Mutants of a minibinder against a Paenibacillus head-to-tail stopper

The target was the head-to-tail stopper from Paenibacillus.

Target sequence: MPMGISLRQQVTVYPPDSDDPNNPTPDSDPFKLRCRFQEGTEVVSDQHGREVVSSAQIFLDKFANVSAASEYEYVDETGAARRYTTVTTARKRWLNGKTILTVVYVK

Starting binder sequence: SPESNRRMAALVDRAVAYVAEQAKRLTKIEILIAMNQHHERLVAQASPENKPILQNMERRFDAIEARVDARDAANQ

Folding the sequences together gives this model.
């Protein structure tokens, strides 16, 4: 029985489709990241300064490979899957500027 | 003031002790979330003279993270 290690959550990251005819590059495959997924309504500012309601937060490693156009799939412990889109991404930092955590606000 | 610094140092000591104890039982991401919560709370109530005390807290949190990294590497 593992002690001191709680159940680790995962999210599947769907990177944006690079289907630009002027810059055709292969689509990136979805990949999984270990995370803490937390449901909760928050009002946040998006990248354009508009207030948007987020329904959940995804806590990730400080240098997680995520972008503003990424989507996420989270499957809860009952097996129910939900798809989420990015509202905004925040890199949490110490006073000296060191990044310690990435938070993605999703809807 | 010496009283303001003493108060902040006590708050830092409690936050570090709390996080160190939780580090025995939690995943790395949960520990980082806790560190961030304490950091934001204490920064919000700090005065400019408390900055060295908060930076001391950051170094102590970094040391805890390093121990957690070593734990996680050993469990691979």
């Amino acid at each position: 029985m593992p002690m001191g290690i709680s159940l680790r959550q995962q999210v599947t990251v769907y990177p944006p489709d690079s289907d630009d005819p002027n810059n055709p590059t292969p689509d990136s495959d979805p990949f999984k990241l270990r995370c803490r997924f937390q449901e909760g309504t928050e009002v946040v500012s998006d990248q354009h300064g508009r207030e948007v309601v987020s329904s959940a937060q995804i806590f990730l490693d400080k240098f997680a490979n995520v972008s503003a156009a990424s989507e996420y799939e989270y499957v809860d412990e009952t097996g129910a899957a939900r798809r989420y889109t990015t509202v905004t991404t925040a890199r949490k930092r110490w006073l000296n500027g060191k990044t310690i955590l990435t938070v993605v606000y999703v809807k | 003031s010496p009283e303001s610094n003493r108060r902040m140092a006590a708050l830092v000591d409690r936050a570090v002790a709390y996080v160190a104890e939780q580090a025995k039982r939690l995943t790395k991401i949960e520990i980082l979330i806790a560190m961030n919560q304490h950091h934001e709370r204490l920064v919000a109530q700090a005065s400019p003279e408390n900055k060295p005390i908060l930076q001391n807290m950051e170094r102590r949190f970094d040391a805890i993270e390093a121990r957690v990294d070593a734990r996680d590497a050993a469990n691979q």

All structures and effects were computed, with mutants compared on their predicted interfaces, and nothing was measured.

The first mutant was Glu58Thr, in the binder's third helix. Glu58 lay against target Trp94 and Leu95 and hydrogen-bonded to the Leu95 backbone. Compared with the starting design, the mutant showed essentially no change in predicted affinity. Threonine kept only the Trp94 contact, and binder His39 also left Leu95, while binder Met35 reached Trp94. The new packing may have offset the losses. The mutation was not kept.

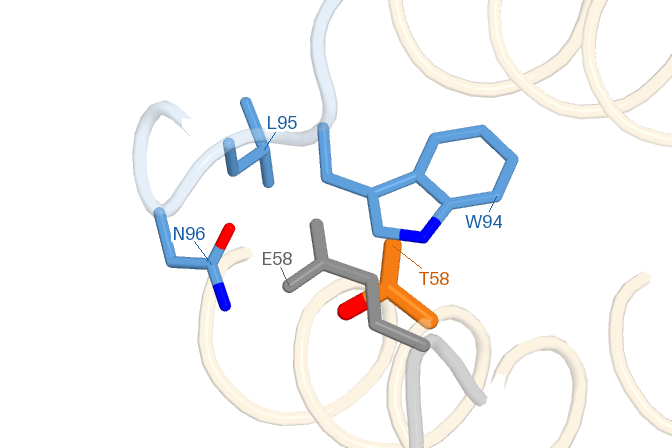
Glu58Thr beside target Trp94, Leu95 and Asn96, with the old side chain gray, the new one orange and target residues blue. These views use one predicted model apiece and draw its polar contacts as dashes; the text counts only contacts that most of the models share.

Asn36Gln lengthened a side chain in the second helix that touched target Lys92 and Leu101. The predicted verdict was neutral. Glutamine kept both contacts, which probably reflected the similarity of the two amides, although binder Glu40 lost its salt bridge to Lys92. The starting design stayed in place.

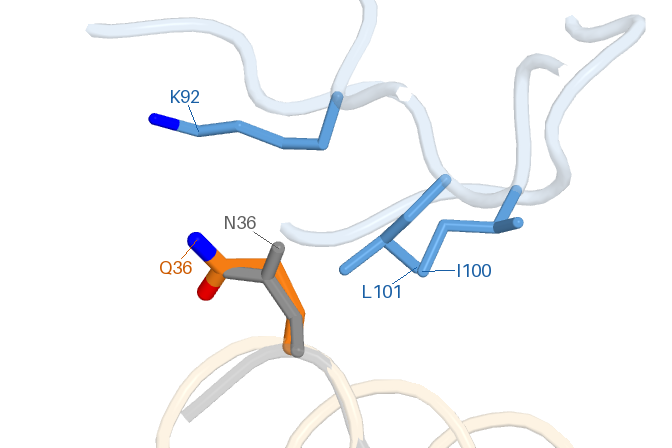
Asn36Gln with target Lys92, Ile100 and Leu101.

Glu58Leu put a nonpolar side chain in place of the glutamate that met target Trp94 and Leu95. Predicted affinity, with the starting design as reference, was about maintained. Leucine touched target Trp94 and Asn96, and binder His39 took over hydrogen bonding to the Leu95 backbone. Binder Met35 and Asn36 gained contacts with target Trp94 and Ile100, respectively, but binder Ile29 left target Leu101 and binder Asp62 lost its hydrogen bond to Trp94. These changes seemed to cancel, and the mutation was set aside.

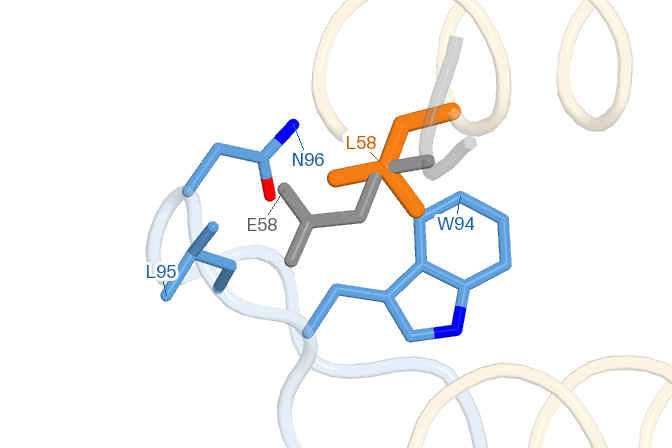
Glu58Leu with target Trp94, Leu95 and Asn96.

Lys28His+Ile29Trp changed the start of the second helix, where Lys28 grazed target Asp61 and Ile29 sat against target Phe59, Leu60 and Leu101. For this pair, predicted binding got far worse. His28 had no lasting contact, and Trp29 traded Leu101 for target Arg36. Farther off, binder Glu58 bonded to the target Asn96 backbone and binder Glu65 paired with target Lys98, while binder His39 left target Leu95 and binder Asp62 lost its bond to target Trp94. Tryptophan may have been too bulky, but the two mutations were not separated. Both were dropped.

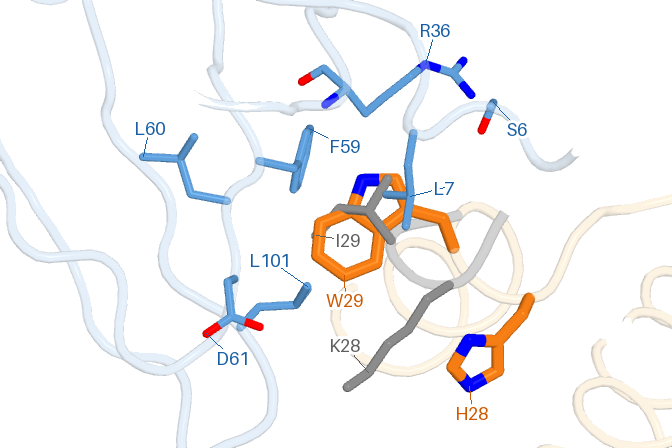
Lys28His+Ile29Trp with target residues including Arg36, Phe59, Leu60, Asp61 and Leu101.

Thr27Asn altered the loop between the binder's first two helices, where threonine rested on target Arg8. With this mutation, the binder's predicted hold on the target tightened. Asparagine only brushed target Leu7 and Arg8, so its own contacts did not explain the gain. Binder Glu30, however, formed a salt bridge with target Arg36, suggesting an indirect benefit in this setting. The mutant became the best design so far.

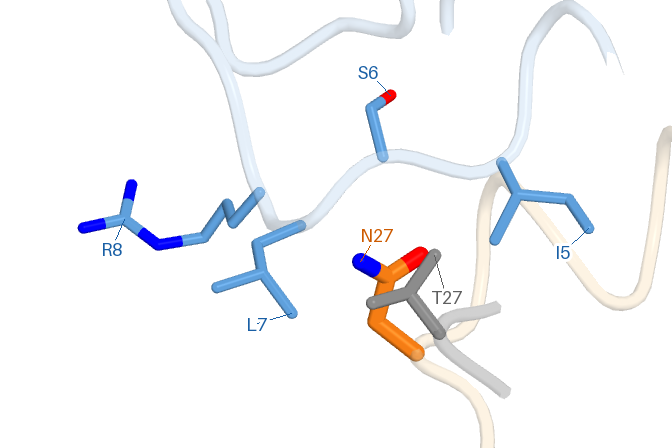
Thr27Asn with target Ile5, Ser6, Leu7 and Arg8.

Glu40Phe replaced the second-helix glutamate that formed a salt bridge with target Lys92. It was flagged for a large predicted loss of affinity. The mutant could not be placed on the target with confidence, so there were no new contacts to read. Removing the negative charge opposite the lysine was a plausible cause, and Glu40 was retained.

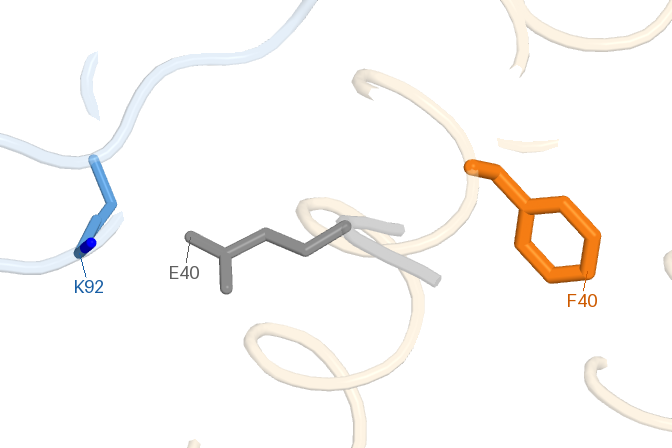
Glu40Phe, laid onto the earlier design's pose, with target Lys92.

Asn36Gln+Glu58Leu combined two earlier mutations, at binder residues that touched target Lys92 and Leu101, and Trp94 and Leu95, respectively. Compared with the best design so far, the double mutant showed a loss of predicted affinity. Gln36 touched target Lys92 and Ile100 and hydrogen-bonded to Trp94, while Leu58 met Trp94 and Asn96. Binder Leu32 and Met35 added packing and binder His39 bonded to the Leu95 backbone, but binder Asp62 lost its bond to Trp94. Each mutation had been neutral alone in the starting design, so the two may have interfered around the tryptophan. The pair was not kept.

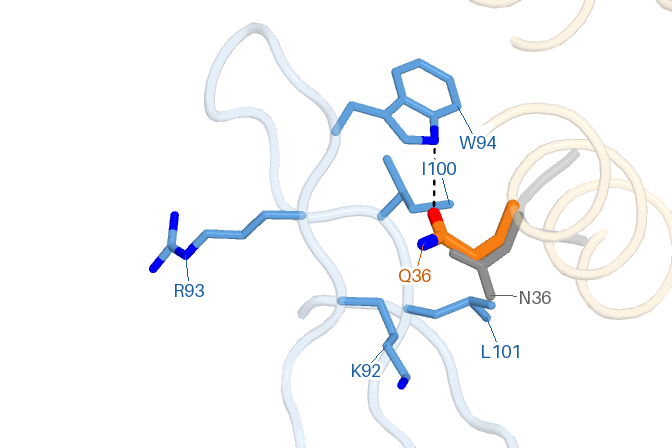
Asn36Gln with target Lys92, Arg93, Trp94, Ile100 and Leu101.

His39Phe changed a second-helix residue that leaned on target Trp94. The computed verdict was a loss. Phenylalanine touched both Trp94 and Leu95, while binder Ile29 came away from target Leu60. The extra local packing did not explain the result, though perhaps the site suited a ring with polar atoms. His39 stayed.

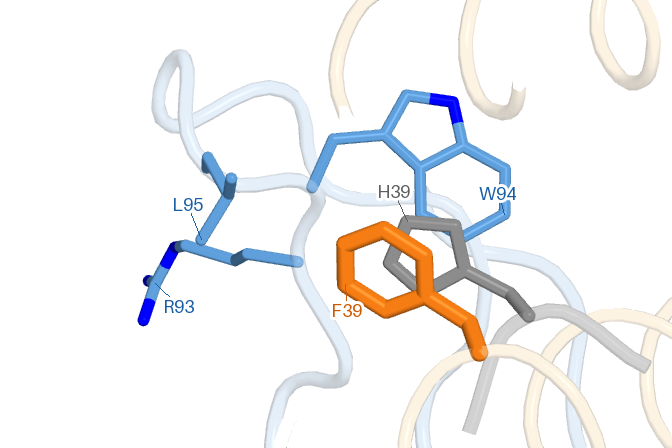
His39Phe with target Arg93, Trp94 and Leu95.

Ile33Trp+Glu65Trp placed tryptophans in the second and third helices. Ile33 had lain against target Arg36 and Phe59, and Glu65 had formed a salt bridge with target Lys62. Predicted affinity decreased relative to the best design so far. Trp33 kept the same partners, but Trp65 found no stable one. Binder Ile29 and Leu32 gained packing, and binder Asp62 lost its bond to target Trp94. The lost polar contacts may have outweighed the added bulk, though neither mutation could be blamed alone. Neither was kept.

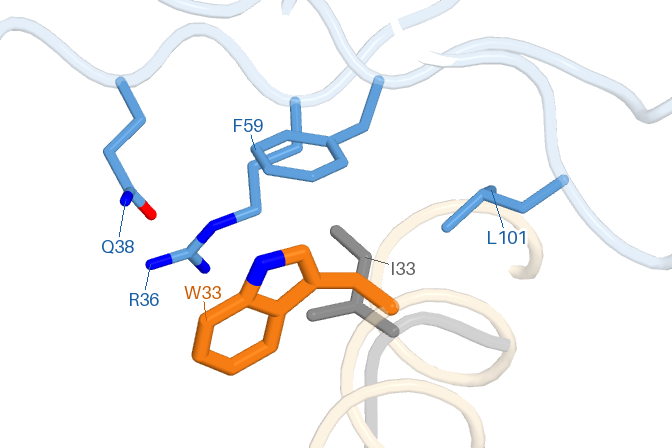
Ile33Trp with target Arg36, Gln38, Phe59 and Leu101.

Asn36Val+Glu58Trp replaced the asparagine beside target Lys92 and Leu101 and the glutamate beside target Trp94 and Leu95. Here modelled binding got far worse. Both new side chains kept the old packing, with Val36 adding target Ile100 and Trp58 adding target Asn96, and binder Leu32 reached Leu101. Yet Leu95 lost both its backbone hydrogen bond from position 58 and its contact with binder Leu54. The large ring may have disturbed the fit around this target loop, although valine could also have contributed. The pair was dropped.

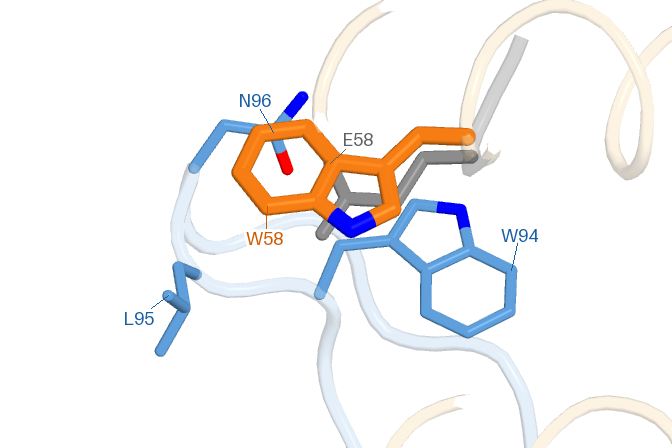
Glu58Trp with target Trp94, Leu95 and Asn96.

Glu40Val put a small, branched side chain in place of the salt-bridge partner of target Lys92. The binder's predicted hold loosened greatly. Valine made no persistent contact, and the binder shifted on the target. A small and a large nonpolar residue had now both failed here, which pointed to a need for the acid more than to a size limit. The mutation was discarded.

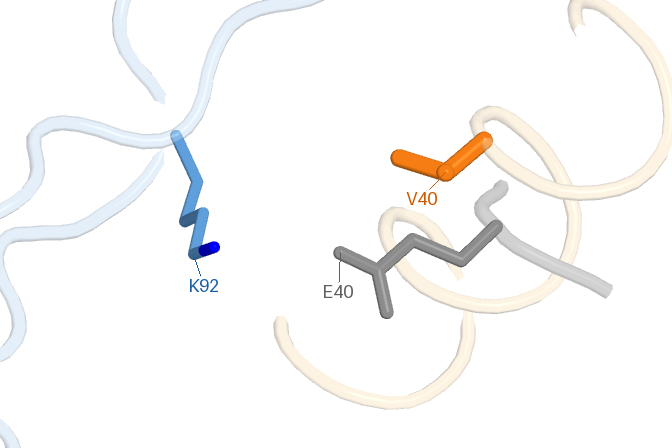
Glu40Val with target Lys92.

Ile29Gln+Glu40Tyr changed the isoleucine that touched target Phe59 and Leu60, along with the glutamate paired with target Lys92. The flag on this mutant was a large expected loss of affinity. No reliable bound arrangement emerged. Losing Glu40 might have been enough, judging by the single mutants, so the cost of a polar residue at position 29 remained unknown. Neither mutation was carried forward.

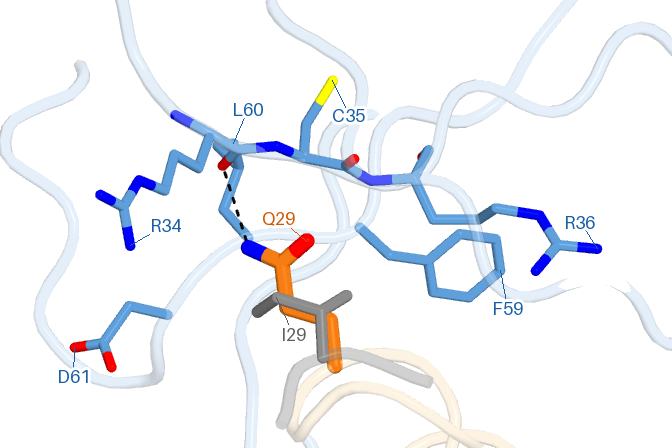
Ile29Gln with target residues including Cys35, Arg36, Phe59, Leu60 and Asp61.

Lys24Pro+Glu30Asp changed a first-helix lysine with no regular target contact and a second-helix glutamate that lay against target Arg36 in a salt bridge. Compared with the best design so far, this binder showed a gain in predicted affinity. Pro24 likewise stayed off the target, while Asp30 kept the salt bridge and added a hydrogen bond to target Ser6. Binder Asn27 gained bonds to Ser6 through its backbone and side chain, and binder Ile29 reached target Cys35. The shorter acid, a backbone constrained by proline, or both may have settled the binder's loop against Ser6. Both mutations entered the best design so far.

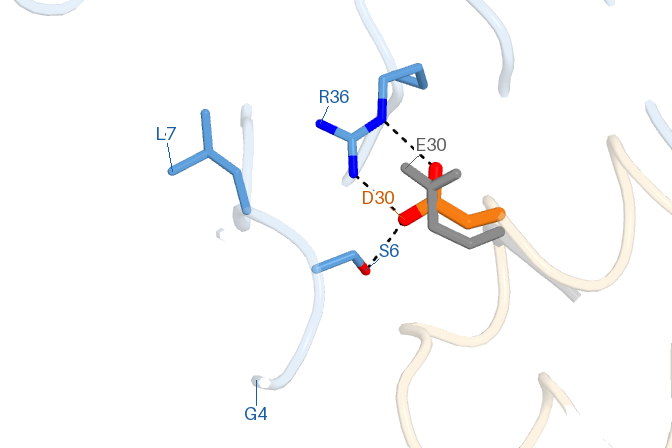
Glu30Asp with target Gly4, Ser6, Leu7 and Arg36.

Asn27Thr restored the original loop residue, replacing an asparagine that by now hydrogen-bonded to target Ser6 and to the backbones of Ser6 and Leu7. The predicted verdict was neutral. Threonine kept bonds to Ser6 but lost those to the target backbone. Binder Ile29 gained contact with target Asp61, and binder Glu65 lost a salt bridge to target Lys98. Asparagine's earlier advantage apparently depended on its surroundings, since either residue served once Pro24 and Asp30 were present. Asn27 stayed.

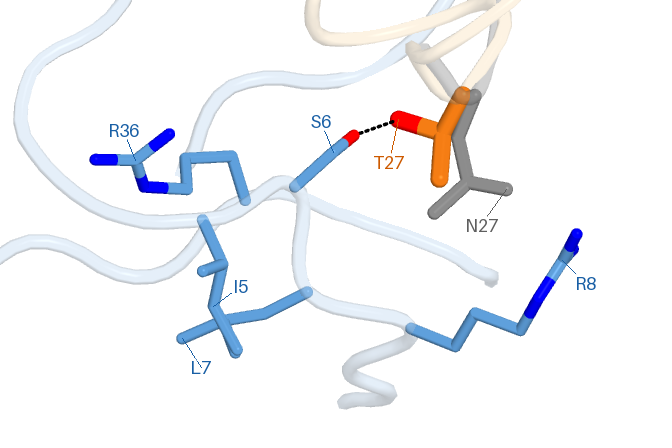
Asn27Thr with target Ile5, Ser6, Leu7, Arg8 and Arg36.

Arg25Ser shortened a first-helix residue whose backbone hydrogen-bonded to the backbone of target Ser6. Against the best design so far, computed affinity was roughly maintained. Serine only skimmed target Gly4, Ile5 and Ser6, and binder Ile29 exchanged target Cys35 for Leu101. The arginine side chain had shown no contact of its own, which may explain the tolerance. The mutation was not adopted.

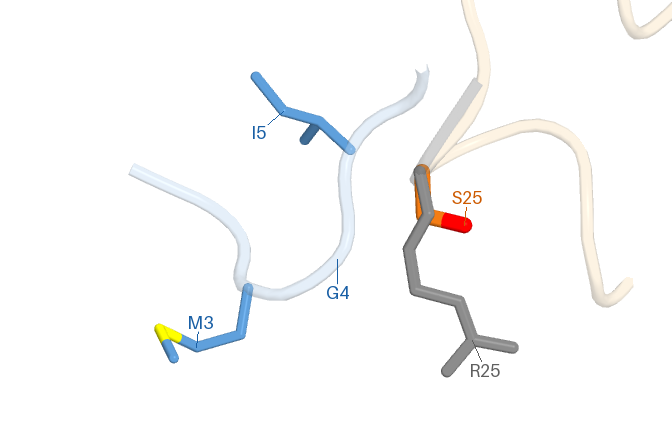
Arg25Ser with target Met3, Gly4 and Ile5.

Lys28Arg exchanged one positive side chain for another at the start of the second helix, where lysine scarcely reached target Asp61. With this mutation, predicted binding got better. Arginine lay against Asp61 and formed a salt bridge with it, despite coming near the positive charge of target Lys62. Binder Leu32 also met Asp61, and binder Asn36 met target Ile100. Arginine's longer reach and broad charged group probably engaged the acid better than lysine could. The mutation was kept.

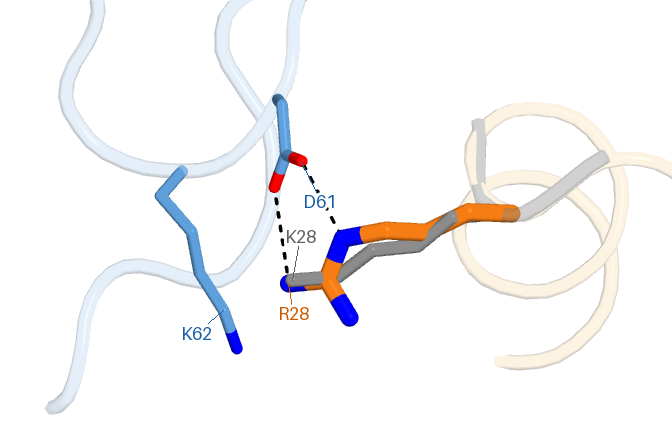
Lys28Arg with target Asp61 and Lys62.

The best design overall carried Lys24Pro+Thr27Asn+Lys28Arg+Glu30Asp and was predicted, with a confidently modelled interface, to bind far better than the start.

Final binder sequence: SPESNRRMAALVDRAVAYVAEQAPRLNRIDILIAMNQHHERLVAQASPENKPILQNMERRFDAIEARVDARDAANQ

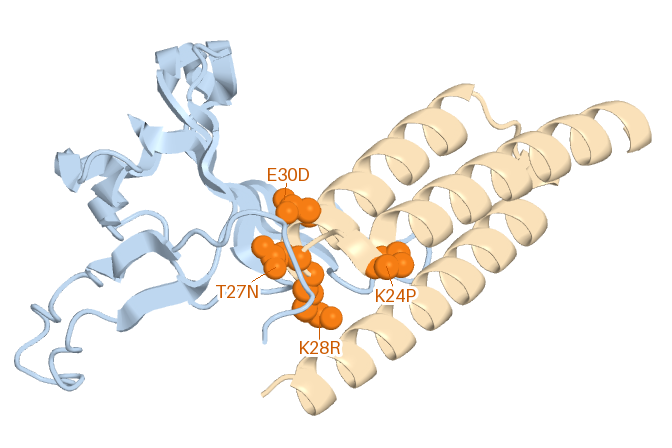
The whole final complex, with the target pale blue, the binder pale orange and side chains that differ from the start as orange spheres.

The predictions favored a binder that covered two nonpolar patches on the target. Binder Ile29 and Ile33 lay over the patch around target Phe59 and Leu101, with binder Asn36 alongside. Binder Met35, His39, Leu54, Glu58 and Phe61 surrounded target Trp94 and Leu95. Around these patches, the predictions favored complementary charges: glutamate at binder position 40 for target Lys92, arginine at 28 for target Asp61, and an acid at 30 for target Arg36, with binder Asp62 and Glu65 facing target Lys98 and Lys62. Near target Ser6, they favored a small hydrogen-bonding residue at binder position 27, supported by Pro24 and Asp30, which were tested only together.

The clearest thing to avoid was a nonpolar or aromatic replacement for binder Glu40. Added aromatic bulk also fared poorly, as phenylalanine at 39 or, always alongside a second mutation, as tryptophan at 29, 33, 58 or 65. Position 58 tolerated threonine or leucine alone, but leucine there with glutamine at 36 was disfavored. Overall, the predictions favored keeping the existing packing and refining the hydrogen bonds and salt bridges at its edge.